Designing an antibody against a malyl-CoA thioesterase protein

The target is a malyl-CoA thioesterase protein from Alphaproteobacteria.

Target sequence, possibly a single domain: MSDLVNLGAEAKVKYLDGDFIIEIPGTHVFCAVTGKPILMEMLRYWNVDLQEPYIDAAASLQAEQQRQLPDT

Starting antibody Fv, numbered sequentially along its heavy (H:) and light (L:) chains: VH: EVQLEESGGGLVTPGGSLRLSCAASGYTFDSYWMSWVRQTPEKRLEWVAFIHSEVDLTSYPDTVKGRFTISRDDAKNTLYLQMSSLQSEDTAMYYCTRYEGTNLRYWGRGTTLTVSS VL: QAVVTQESALTTSPGETVTLTCRSSTGAVTTYDSANWVQEKPDHLFTGLIGATSRRFAGVPVRFSGSLIGGKAALTITGAQTEDEAIYFCALRDSVQWVFGGGTKLTVL

Structure prediction before any mutation:
């Protein structure tokens, strides 16, 4: 049975430098880059200024590289 | 270049069935969320189906739940919407959309469904 | 269940700043609603402009910006151009589900 069959409600989270606050409880958030669900106990990567979570270091790096592209 | 092309629209009588297709190119198909969104004759947009990139997660609004099924064939880079028990209220232009992250970024040109007796 | 409400029409002139708003019947719009803004131009040409309240997609002109103002999502066009004449929809997200506003017809004269 896939763990994702039992995926519950999405949490609402405020990200801080070195920590985060769960404002509305849930089982997961979605990675801002990949859309993959991140179980709350596995959440390790986020951007405070953008308030975005990332599933892993590769997604976090991809988001940083996108920020360095020129806006036009 | 991301390209999305819907097809399979047409005229159906109430109670009928139809499958829409969306051919996708210009990206790695299996990596992105996708949805179907429709625009009614009154020009209102309604989200009607969602499918996740890699997990078995789909979602529908109550208005179509049980009648519409979204699916994807990653080998063919194609998104589908199987529609059954069609009613006049389902008449609309149907768009497939590809997300960027969790946001609705790219839209196709649409395919028209008309449900009329 | 939520009803998302936008101005039905707005008129501006080239070079002017115009702000379109997006309100939810259930309360103030927050970053958790992840507001998206979508542009429809003639012949059914839909394009995403803004996601996650304020994230402008690559390739979208910098004159478009997204924000929250007074409990509403807002799309601001700073220095409107004639090609910005279009219909603009906002959409609010809960988990993976969306509710769209009725769209604002922007005329640039």

All structures and binding changes here are computed predictions, not measurements.

What does L:R55I, in CDR-L2, do to binding strength? It is predicted to leave it about the same. The arginine's salt bridge with target E52 gives way to isoleucine packing against target R67, which suggests that this charge pair is dispensable. The starting antibody remains the best design so far, and only improvements are carried forward.

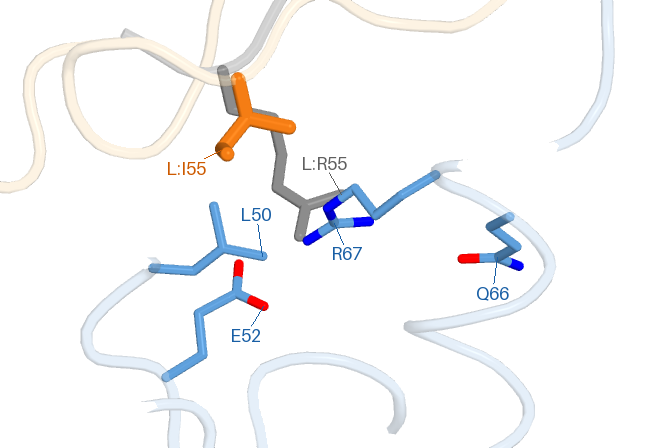
L:R55I is shown with the old side chain in gray, the new one in orange, and target L50, E52, Q66 and R67 in blue. Only one of the repeated predictions is pictured each time, with dashes for its possible hydrogen bonds; a bond that most other predictions lack is treated as absent in the text.

With H:S31T + L:S95N, would you expect a stronger or weaker binder? Neither, as predicted binding is comparable. In CDR-H1, threonine only grazes target T34, as serine does. In CDR-L3, asparagine turns a faint contact into hydrogen bonds with target G8, E10 and H28 and packing on F30. Framework residue L:V62 meanwhile leaves target D71, and the added contacts bring no net gain.

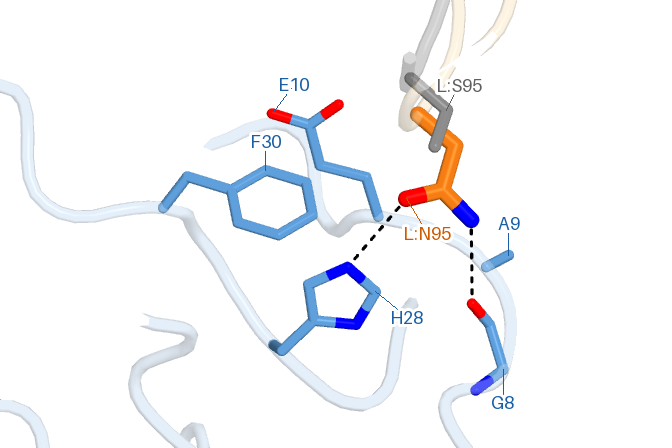
L:S95N is shown with target G8, E10, H28 and F30.

Is binding increased, decreased or unchanged by L:R93N, in CDR-L3? Decreased, in the prediction. Arginine forms a salt bridge with target E10, whereas the shorter, neutral asparagine makes no lasting contact. L:S95 picks up a hydrogen bond to E10, but this apparently cannot stand in for the charge pair.

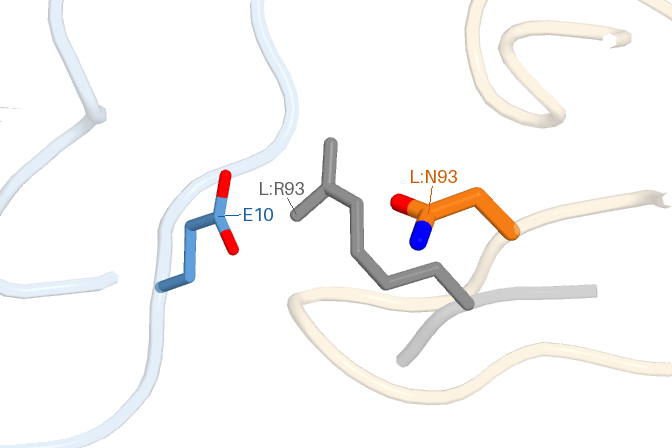
L:R93N is shown with target E10.

Would L:Y32F + L:D94N tighten or loosen the grip on the target? Likely neither, as modelled. In CDR-L1, phenylalanine keeps tyrosine's packing against target K12, V13 and E23 but loses the hydrogen bond to E23. In CDR-L3, asparagine turns the salt bridge with target K12 into a hydrogen bond. Both the hydroxyl and the charge seem expendable when shape is preserved.

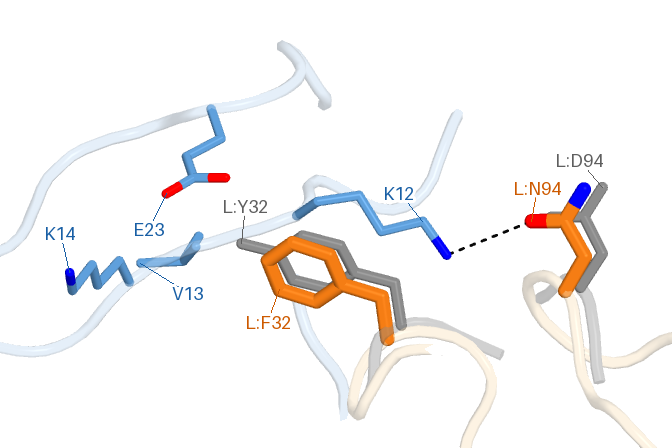
L:Y32F + L:D94N is shown with target K12, V13, K14 and E23.

Is H:S53N + H:G101D favourable or unfavourable for binding? Strongly unfavourable, the prediction says. The original residues, in CDR-H2 and CDR-H3 respectively, brush target T34 and target A32 and V33. Larger side chains may not fit there, but the variant cannot be placed reliably on the target, and neither replacement can be blamed alone.

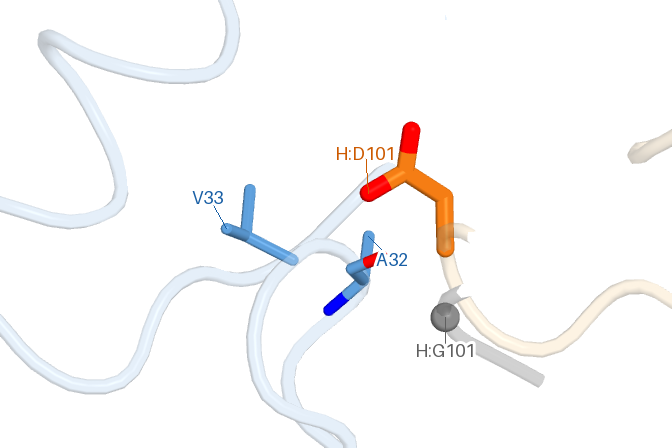
H:G101D is shown with target A32 and V33.

How does L:Y32G + L:V96P affect binding strength? Predicted strength falls. Glycine removes the ring that lies against target K12, V13 and E23, while proline in CDR-L3 gives up valine's packing on target F30. Since phenylalanine is tolerated at L:32, lost packing is a plausible cause, at either site or both.

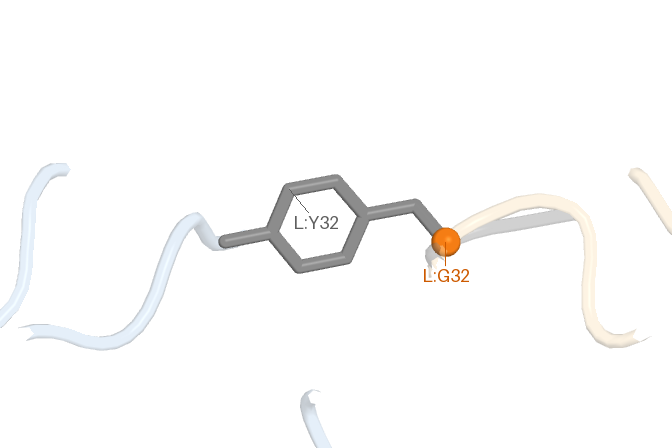
L:Y32G is shown with the old binder laid onto the new pose and no target residue near enough to draw.

Would H:S53R + L:R55N make a stronger or weaker binder? A much weaker one is predicted. Serine lightly touches target T34 and arginine pairs with target E52, but their replacements have no dependable pose to inspect. Because L:R55I sheds that salt bridge harmlessly, suspicion leans toward bulk at H:53, though the pair does not isolate it.

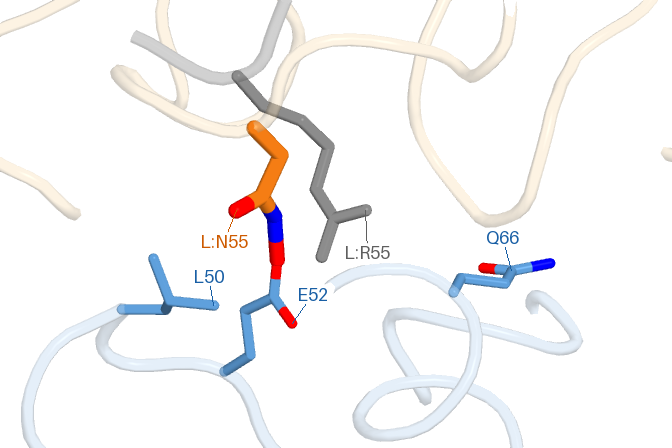
L:R55N is shown with target L50, E52 and Q66.

Does H:S31R + L:R93T increase binding, decrease it or leave it unchanged? Computed binding decreases sharply, leaving the pose uncertain. Threonine cannot supply the salt bridge to target E10, which fits the result for L:R93N. A long arginine where H:S31 just reaches target T34 may add to the cost.

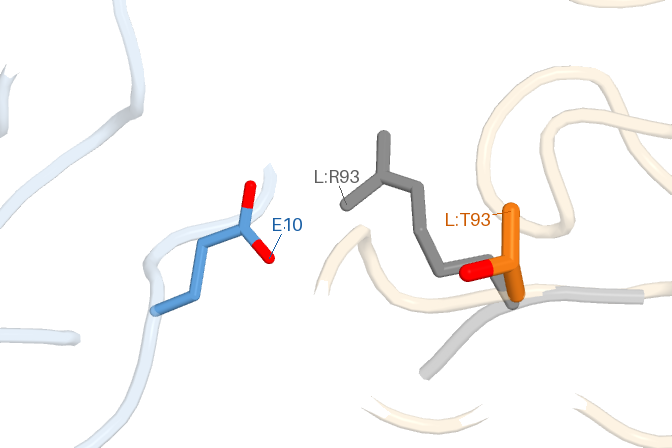
L:R93T is shown with target E10, the variant laid onto the earlier design's pose.

Would H:L57V, in CDR-H2, tighten or loosen the grip? Loosen it, according to the prediction. Leucine skims target L7 and valine skims target L4, so the local contacts explain little. Elsewhere, H:H52 loses its hydrogen bond to target G35 and L:D94 its salt bridge with target K12, so the shorter, beta-branched side chain may act indirectly.

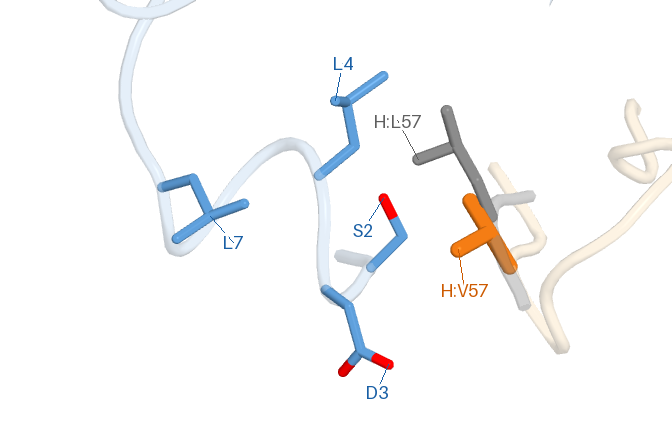
H:L57V is shown with target S2, D3, L4 and L7.

Would you call H:G101A + L:R93E favourable or unfavourable? Very unfavourable for predicted binding, with no trustworthy pose. Glutamate puts a negative charge where arginine pairs with target E10, probably turning attraction into repulsion. Alanine adds a methyl group near target A32 and V33, and its share of the loss is unknown.

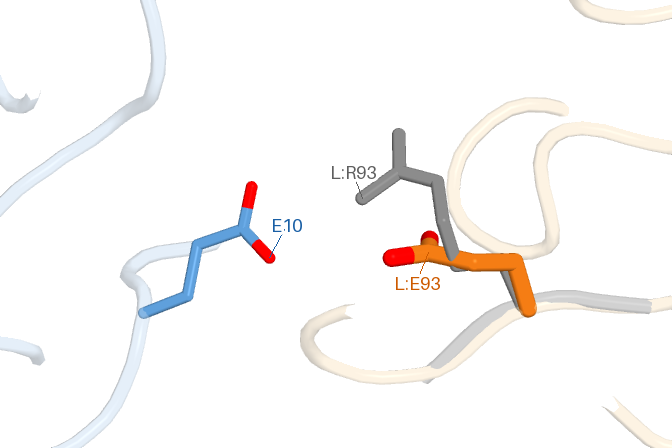
L:R93E is shown with target E10, the variant laid onto the earlier design's pose.

What is the impact of H:H52L, in CDR-H2, on binding strength? Predicted strength increases. Histidine hydrogen-bonds to the backbone of target G35, whereas leucine rests lightly by G35 and P37. H:T102 gains packing on target F30, and L:D94 loses its salt bridge. A nonpolar side chain may suit this glycine and proline surface, although such faint contacts do not fully explain the gain. This variant becomes the best design so far.

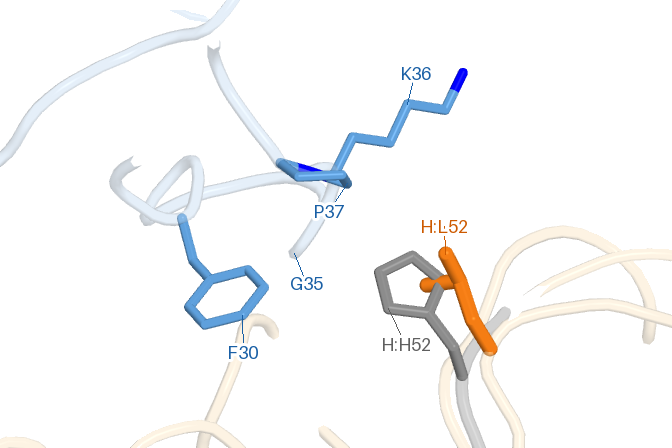
H:H52L is shown with target F30, G35, K36 and P37.

If H:L57Y + L:D94R is added, is the binder stronger or weaker? Weaker, as modelled. Tyrosine packs against target L7 where leucine now packs against target L4, and arginine loses aspartate's slight contact with target K12, perhaps through charge repulsion. The pose shifts, costing L:Y32 its hold on target V13 and its hydrogen bond to E23. Either replacement could be responsible.

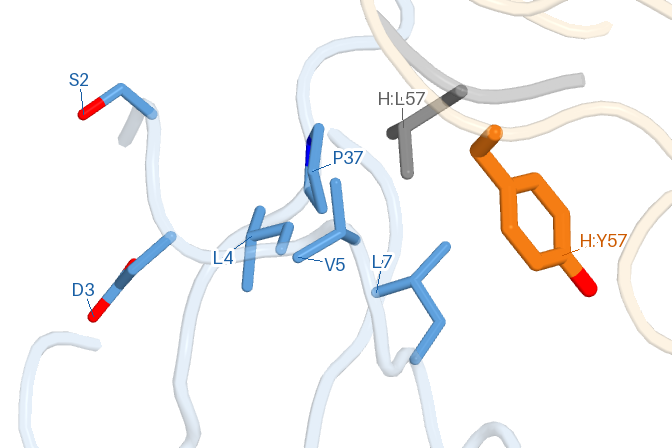
H:L57Y is shown with target L4, V5, L7 and P37.

Is binding increased, decreased or unchanged by H:L57F + L:S95D? It is predicted to increase. Phenylalanine gives up leucine's packing on target L4. Serine's backbone hydrogen bond to target E10 gives way to a bond from aspartate to the E10 backbone, with their negative charges close together. These contacts do not account for the improvement, but both replacements join H:H52L in the best design so far.

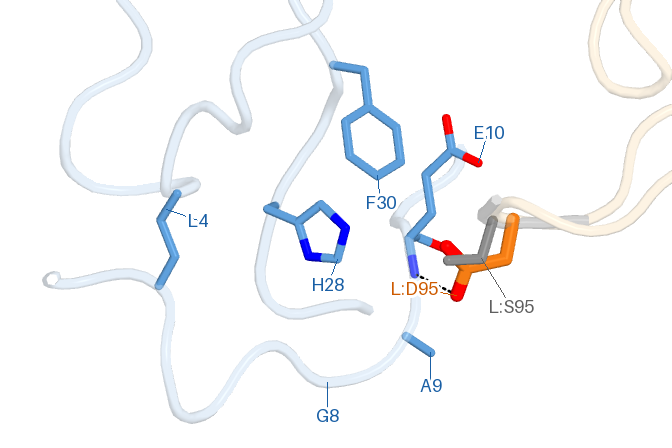
L:S95D is shown with target G8, E10, H28 and F30.

Would L:R55P + L:R93L tighten or loosen the hold on the target? Loosen it greatly, in the prediction, with no reliable pose remaining. L:R55 bonds with target E52 and Q66 near the like-charged R67, and proline may distort its loop. Leucine at L:93 cannot pair with target E10, again pointing to that charge, though the effects are not separated.

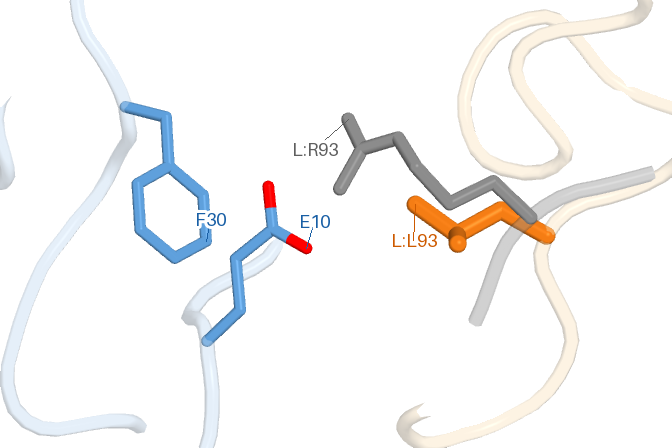
L:R93L is shown with target E10 and F30, the variant laid onto the earlier design's pose.

Is H:Y32F + H:G101P favourable or unfavourable? Highly unfavourable for computed binding, and the new contacts are uncertain. The CDR-H1 tyrosine packs against and hydrogen-bonds to target K36, and phenylalanine lacks its hydroxyl. Glycine skirts target C31 through G35, where a rigid proline may not fit. Either could matter.

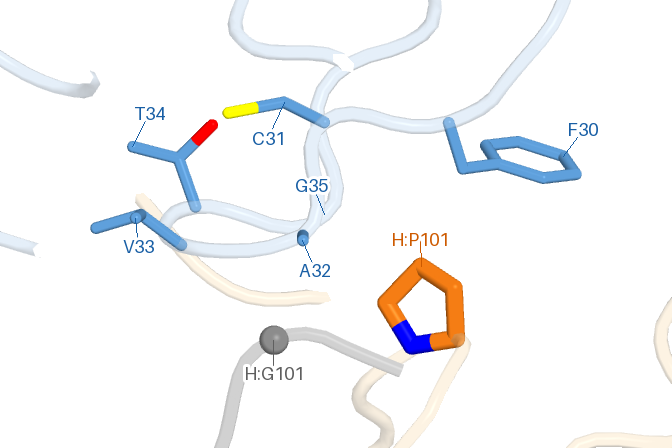
H:G101P is shown with target F30 through G35, the variant laid onto the earlier design's pose.

What does H:F29S + H:F57L do to binding strength? Predicted strength rises. The restored leucine packs against target L4 again, while H:29, in CDR-H1, makes no lasting target contact before or after. The pose shifts: H:D30 gains a hydrogen bond to target Q62, and L:D95 gains a backbone bond to target E10 and packing on F30, which H:T102 leaves. Removing the H:29 ring may let its loop resettle, but the credit belongs to the pair, and both are kept.

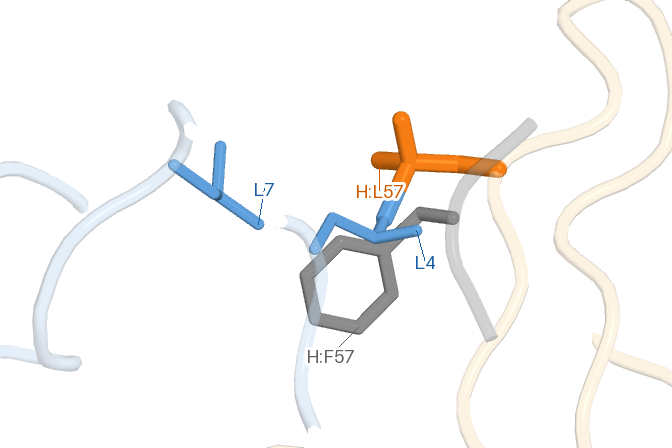
H:F57L is shown with target L4 and L7.

Would H:D30S, in CDR-H1, give a stronger or weaker binder? Neither, as the prediction is comparable to before. Serine keeps aspartate's hydrogen bond to target Q62 without its packing, so a small polar side chain appears sufficient. The replacement is not kept.

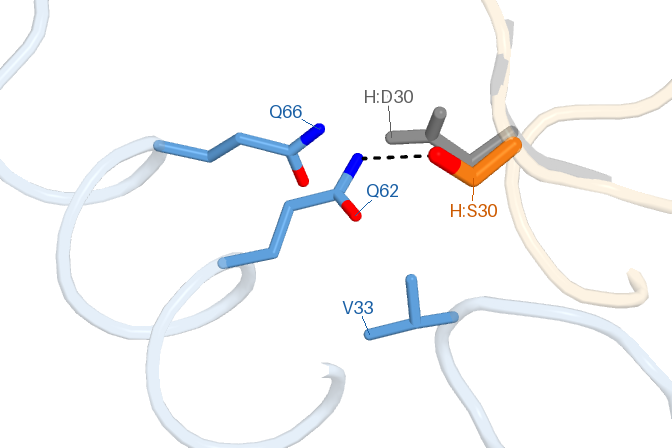
H:D30S is shown with target V33, Q62 and Q66.

The best design overall carries H:F29S + H:H52L + L:S95D. Its interface is confidently modelled, and it is predicted to bind far better than the starting antibody.

Final sequence: VH: EVQLEESGGGLVTPGGSLRLSCAASGYTSDSYWMSWVRQTPEKRLEWVAFILSEVDLTSYPDTVKGRFTISRDDAKNTLYLQMSSLQSEDTAMYYCTRYEGTNLRYWGRGTTLTVSS VL: QAVVTQESALTTSPGETVTLTCRSSTGAVTTYDSANWVQEKPDHLFTGLIGATSRRFAGVPVRFSGSLIGGKAALTITGAQTEDEAIYFCALRDDVQWVFGGGTKLTVL

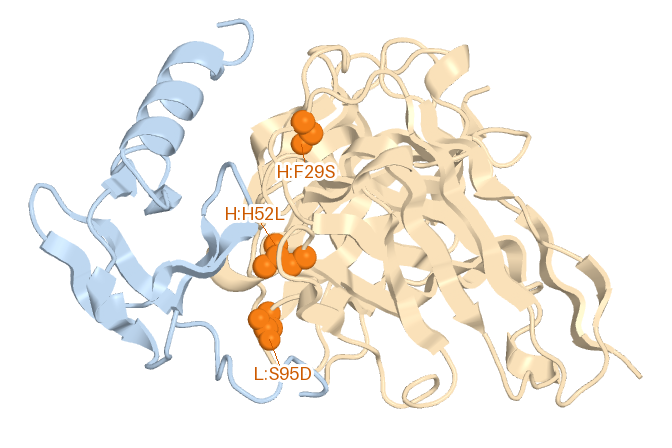
The whole final complex is shown with the target in pale blue, the binder in pale orange, and side chains that differ from the start as orange spheres.

Against this target, the predictions favour a long, positive side chain at L:93 facing target E10, since every variant lacking that arginine fares worse. They also favour an aromatic ring at L:32 against target K12, V13 and E23, and leucine at H:52 beside target P37. Leucine suits H:57, next to target L4, although phenylalanine there also appears in an improved pair. H:W33, L:D95 and L:V96 pack around target F30, while H:Y32 and the acidic H:E54 engage target K36, but none of these is tested alone. At H:30, either aspartate or serine serves target Q62.

The predictions discourage valine at H:57 and stripping the packing from L:32 and L:96 together. They also lean toward keeping H:S53 and H:G101 small beside target A32 through T34, though that evidence comes only from paired replacements. The salt bridges from L:R55 and L:D94 look optional, so the charge pair they most clearly favour protecting is the one with target E10.